# Mutating a minibinder against a BMC domain protein

We start with a 70-residue minibinder that rests several strands and a helix against a BMC domain-containing protein from Mycobacteriales.

Target: MSEALGMIEVRGIASAVDAADAAVKSANVDVVGWKNVGSGIHAVFLRGDVGAVKAATDAAANSVGMLGSDLLVGVHVIARPHEDTQRLLDGYLGTAPAGRGKSA

Starting design: SEVRLLKKSEDGSVIVFEAEDTDDEYIELFIDLKEGIVTLRDSNGNSAQIKNKSFARILVRELSEEAAAQ

Predicted structure:
Amino acid sequence: MSEALGMIEVRGIASAVDAADAAVKSANVDVVGWKNVGSGIHAVFLRGDVGAVKAATDAAANSVGMLGSDLLVGVHVIARPHEDTQRLLDGYLGTAPAGRGKSA
Amino acid sequence: SEVRLLKKSEDGSVIVFEAEDTDDEYIELFIDLKEGIVTLRDSNGNSAQIKNKSFARILVRELSEEAAAQ
């Protein structure tokens, strides 16, 4: 797999929706997960080519920053996550591996 | 619970949640799974909308799990 993993941590659900929207509009990425990580902080997870994920997380961070100070908590990109890391993340997010259980 | 399931359409394609957004602020999320549309409405009547089927499906799953958990 050559797909990168992006994560955007934000305060509030409205910020998380804004982050996801900005990310998918700015680059060819998929939203693959969303988790409430406690204390009002939400994490949005993205997959795509590393350039796309970097562009998407940057766009999301900028968009959330325009909504208000202190709404962006963190941005993280893993360019080539190890297969074991991907499996642990898929379990955490409840997602199937790419190509399994397609829309049929 | 910070998330409540408010409504589900008869065919299950439209789901409405109420969720705590920030301290003492609640929002309603209207999620149309067929169109992939997520609409947010705050208590002041402001709204925002995004269209993405993957995001809509993920959000319904996560908010449903939160609403079911105690």

On the binder's strands, Asp21 hydrogen-bonds to the target backbone at Ile13 and Ala14, while Ile27, Leu40 and Ile50 lie against the target helix that carries them. From the binder's helix, Phe55, Ile58 and Leu59 cover a hydrophobic patch including the target's Val31 and Trp34. Farther along, Arg61, Glu62 and Glu66 make polar contacts with the target's Leu93 backbone, Lys35 and Asn36, respectively.

Every structure and outcome here is a computed prediction, with no affinity measured. Each candidate is built on, and compared with, the best so far, which we call the working design.

## 1. F55I

F55I, in the binder's helix, is computed to be strongly favorable. Phe55 touches the target's Val17, Ala20, Val31 and Trp34; isoleucine keeps only Ala20 and Val31, and the binder's Glu65 gains a salt bridge to the target's Lys35. Perhaps the smaller side chain lets the helix seat better. This becomes the working design.

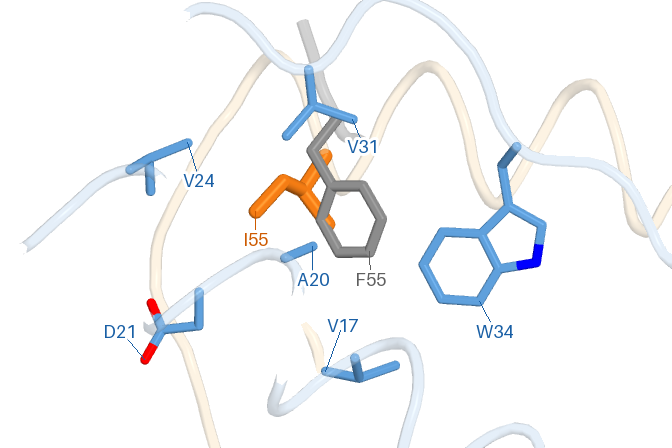
F55I near the target's Ala20, Val31 and Trp34, with the old side chain gray, the new one orange and target residues blue. Each close-up shows one of several predicted models, with close polar atoms joined by dashes; the discussion ignores those that don't recur across predictions.

## 2. S1Y and A68Y

Together, S1Y and A68Y are computed to be strongly unfavorable. The binder's terminal Ser1 hydrogen-bonds to the target's Asn36, which tyrosine only grazes, and the Glu65 salt bridge disappears. Helix position 68 makes no lasting contact either way. We cannot divide the blame, and we keep neither.

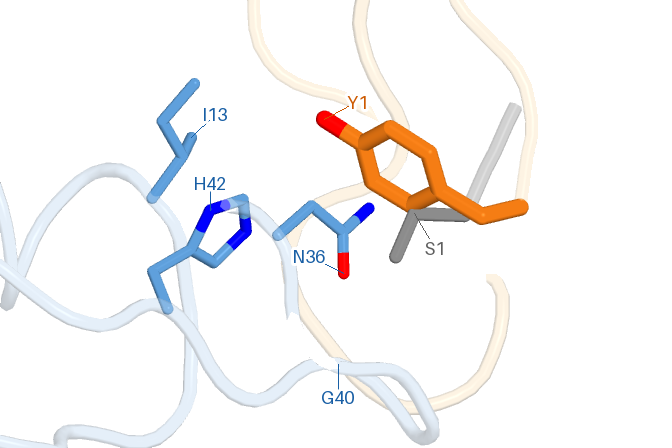
S1Y with the target's Ile13, Asn36 and His42.

## 3. I50H

The strand mutation I50H is computed to be unfavorable. Like isoleucine, histidine lies against the target's Val17 and Asp21, and it adds contact with Asp18 and a hydrogen bond to that same Asp21. The new bond may not repay the cost of burying a polar ring beside valine. Ile50 stays.

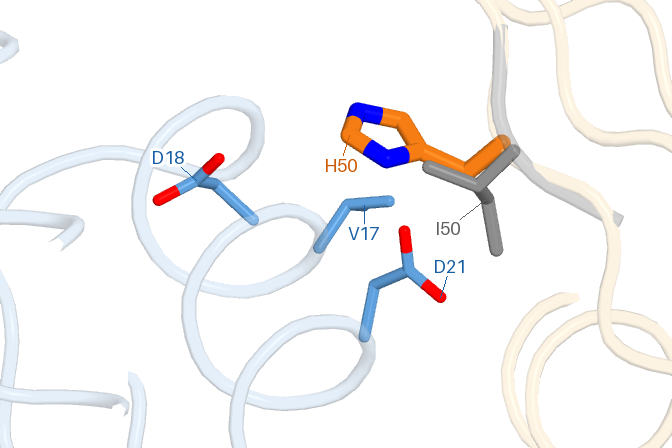
I50H with the target's Val17, Asp18 and Asp21.

## 4. A19L

For A19L, on a binder strand, the computed effect is strongly unfavorable. Alanine just brushes the target's Ile13, whereas leucine presses against it, as the binder's Leu29 and Leu40 now do. But hydrogen bonds to the target's Ala14 and Asn36 vanish, as does Ile58's contact with the target's Trp34. The added bulk probably shifts the binder, and we retain alanine.

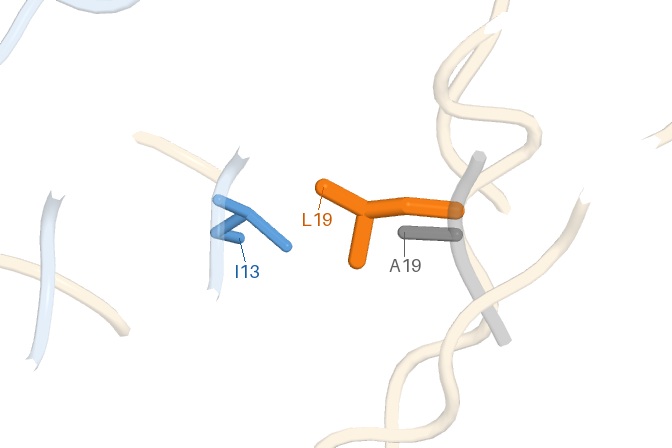
A19L beside the target's Ile13.

## 5. D21Q and I58T

Pairing D21Q with I58T is computed to be strongly unfavorable. Glutamine preserves the aspartate's backbone hydrogen bonds, while threonine keeps the target's Gly33 and Trp34 but loses Val31 and Val32. Thinner hydrophobic cover is a plausible cause, though glutamine's extra length could also matter. Both are dropped.

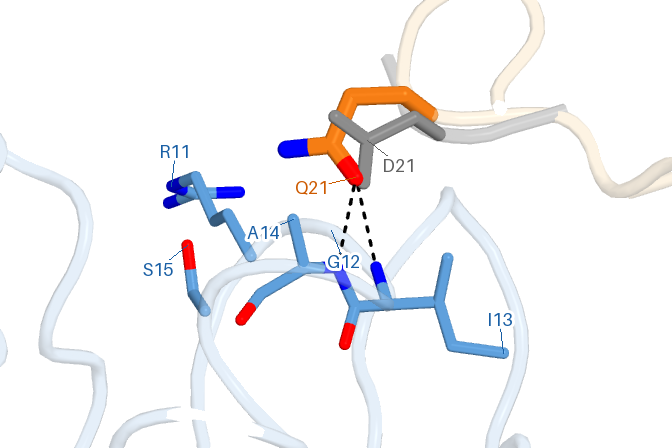
D21Q with the target's Gly12, Ile13 and Ala14.

## 6. L63I

L63I merely moves a branch on a helix side chain, yet it is computed to be strongly unfavorable. A faint contact with the target's Ile13 goes, along with the Glu65 salt bridge. These small changes hardly explain the size of the effect. Leu63 remains.

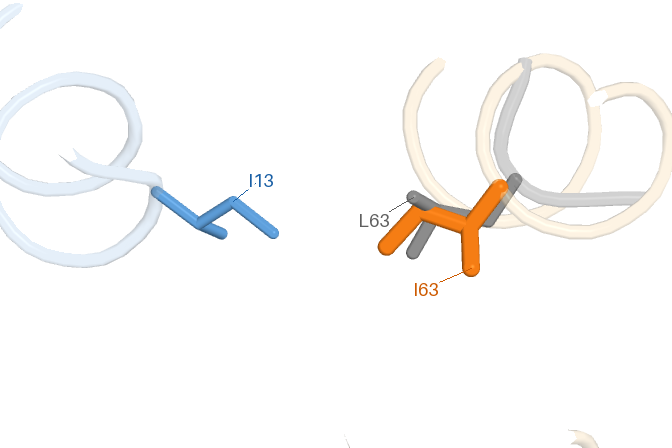
L63I near the target's Ile13.

## 7. A48K

Next, A48K is computed to be favorable. Alanine at this strand position has no stable contact, but lysine reaches the target's Asp18 and forms a salt bridge. Meeting an exposed acid with a long, positive side chain likely explains the gain. Lys48 joins the working design.

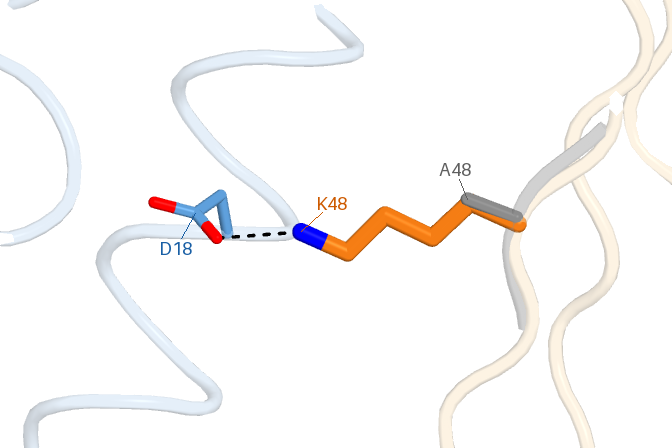
A48K with the target's Asp18.

## 8. I55R

With I55R, the candidate is computed to be strongly unfavorable. Isoleucine sits against the target's Ala20 and Val31; with arginine, the binder cannot be placed reliably at all. A long, charged side chain presumably suits this nonpolar spot poorly, so Ile55 stays.

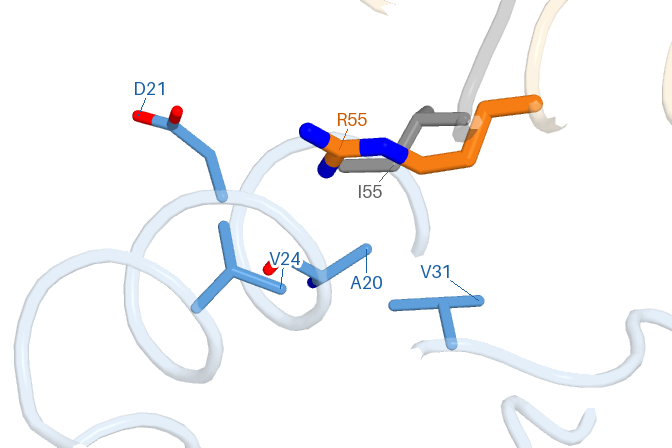
I55R with the target's Ala20, Asp21, Val24 and Val31.

## 9. I55N and I58N

The double mutation I55N and I58N is computed to be strongly unfavorable. Asn55 only skims the target. Asn58 touches the target's Val31 and hydrogen-bonds to its backbone, but gives up Val32, Gly33 and Trp34. Polar amides seem poor cover for this patch, although neither is tested alone. We discard the pair.

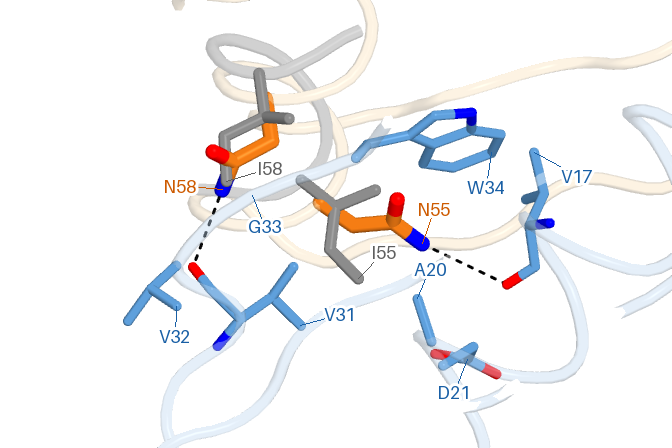
I55N and I58N with the target's Ala20, Val31, Gly33 and Trp34.

## 10. I27V and K48R

I27V with K48R is computed to be about neutral. Arginine keeps the salt bridge to the target's Asp18. Valine largely withdraws from the target's Ile13, while the binder's Leu29 and Leu63 move against it, possibly compensating. The working design is unchanged.

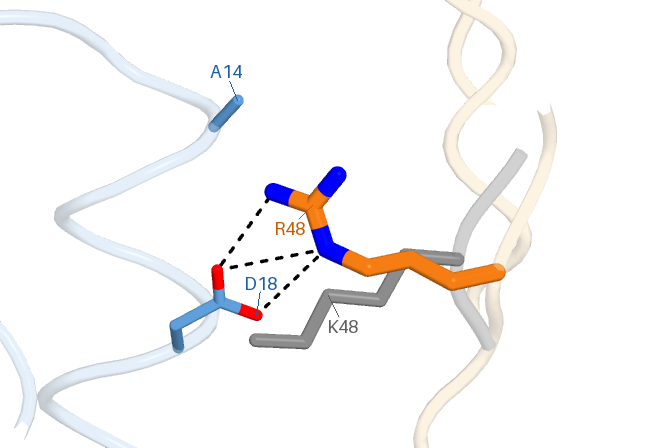
K48R with the target's Ala14 and Asp18.

## 11. D21L

On its own, D21L is computed to be strongly unfavorable. The binder's aspartate bonds to the backbone of the target's Ile13 and Ala14, at the start of a helix, where amide groups typically need an acceptor. Leucine offers none and loses steady contact, which probably explains the penalty. The binder's Ile27 also leaves Ile13. We keep aspartate.

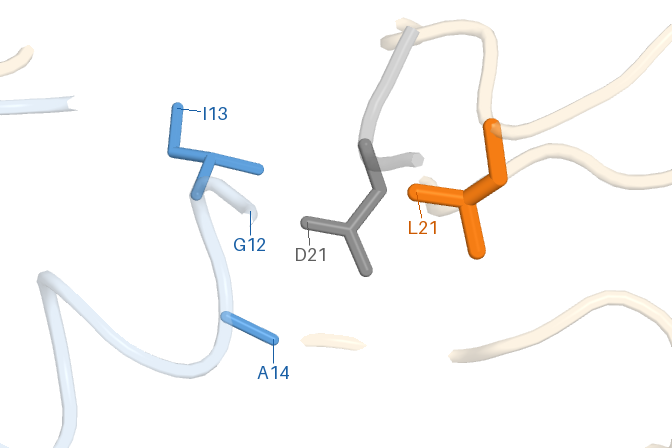
D21L with the target's Gly12, Ile13 and Ala14.

## 12. I55V and E62K

Combining I55V and E62K in the binder's helix is computed to be strongly unfavorable. Valine holds the target's Val31 but loses Ala20. Lys62 still touches the target's Trp34, but puts a positive charge near Lys35, where glutamate makes a salt bridge. Repulsion, lost packing or both may be responsible, and neither mutation is kept.

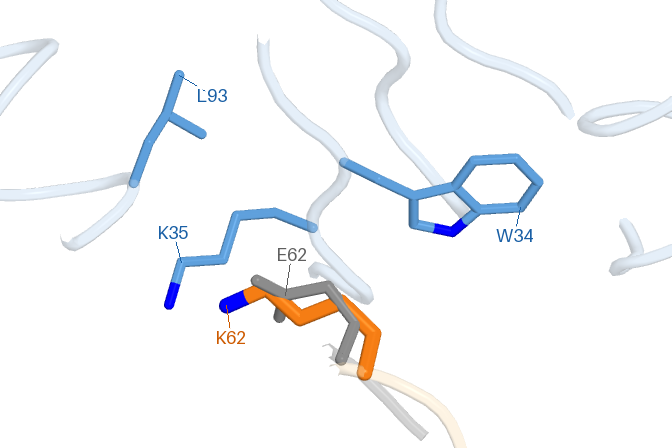
E62K with the target's Trp34, Lys35 and Leu93.

## 13. E65L

The computed effect of E65L is roughly neutral. In the current model, the binder's Glu65 only grazes the target's Lys35, and leucine makes no lasting contact. That salt bridge comes and goes between models, so it appears dispensable. Glu65 stays.

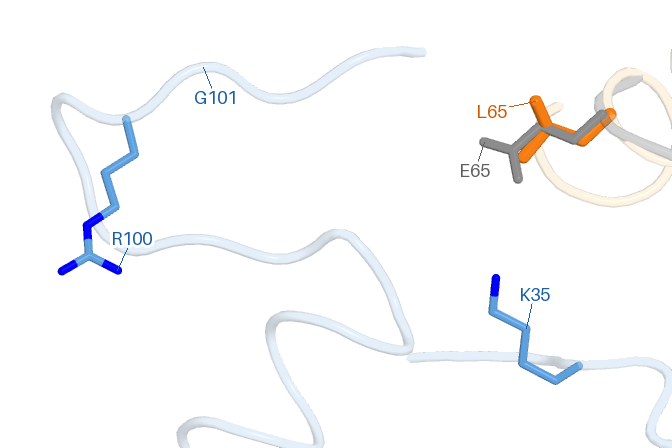
E65L with the target's Lys35, Arg100 and Gly101.

## 14. D21N

D21N is computed to be essentially neutral. Asparagine keeps the hydrogen bonds to the target's Ile13 and Ala14 backbone and also rests against Ile13. This suggests that accepting hydrogen bonds matters more here than carrying a charge. The working design retains aspartate.

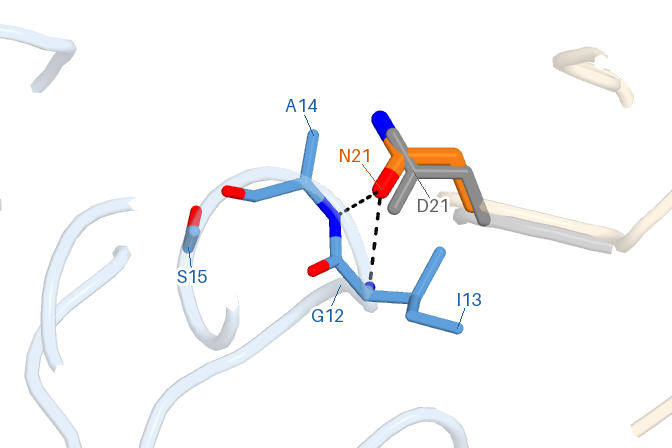
D21N with the target's Gly12, Ile13, Ala14 and Ser15.

## 15. L59R

Back in the binder's helix, L59R is computed to be strongly unfavorable. Leucine lies against the target's Trp34, whereas the arginine candidate has no dependable binding position. The likely problem is losing a hydrophobic partner fitted to that ring. We keep leucine.

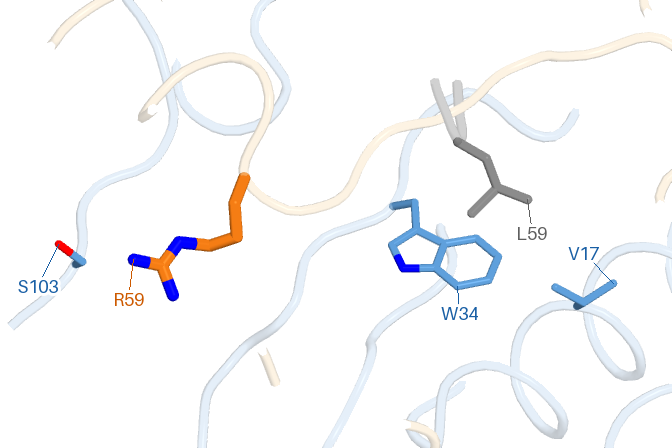
L59R laid onto the earlier design's pose, with the target's Val17 and Trp34.

## 16. L59T

L59T, at the same position, is computed to be strongly unfavorable. Again, no trustworthy pose emerges. Threonine is small and uncharged, so arginine's bulk and charge cannot be the whole story; both lack leucine's nonpolar shape against the target's Trp34. Leu59 stays.

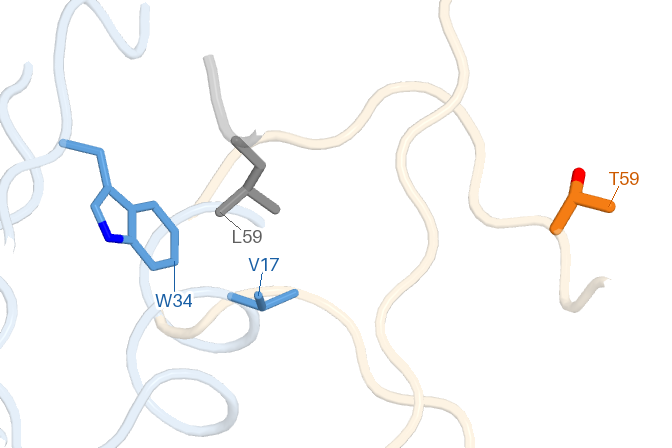
L59T laid onto the earlier design's pose, with the target's Val17 and Trp34.

## 17. D21L and E66A

The candidate carrying D21L and E66A is computed to be strongly unfavorable. Leucine again forfeits the backbone hydrogen bonds, and alanine removes Glu66's hydrogen bond and packing with the target's Asn36. Since D21L alone carries a large penalty, we learn little about Glu66. Both are set aside.

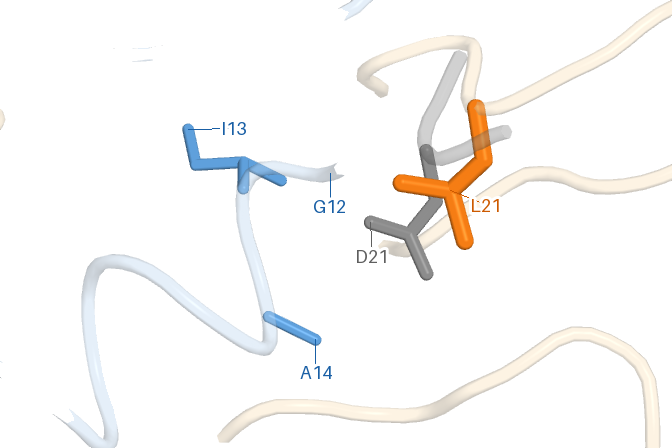
D21L with the target's Gly12, Ile13 and Ala14.

## 18. Y26F and I58V

Y26F together with I58V is computed to be favorable. Strand position 26 has no steady target contact before or after. Val58 loses the target's Val32 but keeps Val31, Gly33 and Trp34, and the binder's Glu62 gains a hydrogen bond to the target's Asn36 backbone. The helix may settle more snugly, but neither mutation can be credited alone. Both enter the working design.

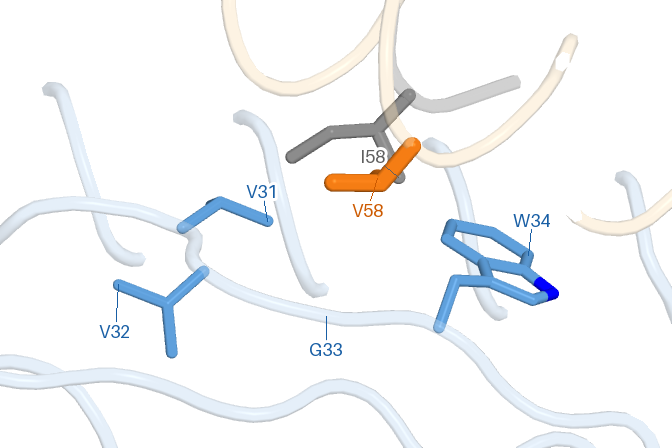
I58V with the target's Val31, Val32, Gly33 and Trp34.

## What the target wants

The best design carries F55I, A48K, Y26F and I58V. It is computed to be much more favorable than the start, with a confidently predicted interface.

Final design: SEVRLLKKSEDGSVIVFEAEDTDDEFIELFIDLKEGIVTLRDSNGNSKQIKNKSIARVLVRELSEEAAAQ

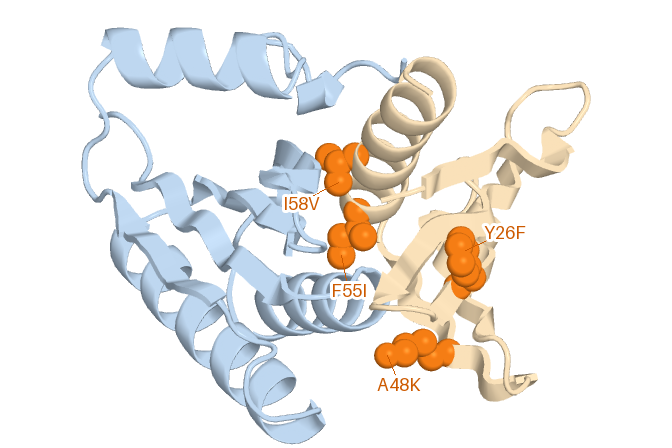
The final complex, with the target pale blue, the binder pale orange and side chains that differ from the start as orange spheres.

The predictions favor aliphatic side chains over the target's Ala20, Val31 and Trp34: isoleucine at binder position 55, valine or isoleucine at 58, and leucine at 59. Beside the target's Val17, they prefer isoleucine to histidine at binder position 50.

Around that core, they favor a short hydrogen-bond acceptor, aspartate or asparagine, at binder position 21, and a positive residue at 48 facing the target's Asp18. The binder's Glu62 remains paired with the target's Lys35, and Ser1 and Glu66 with its Asn36, though none is tested alone.

The predictions argue against polar or charged residues on the hydrophobic patch, leucine in place of the binder's Asp21, extra bulk at 19 and isoleucine at 63. Against this target, additional contacts do not by themselves make a design more favorable.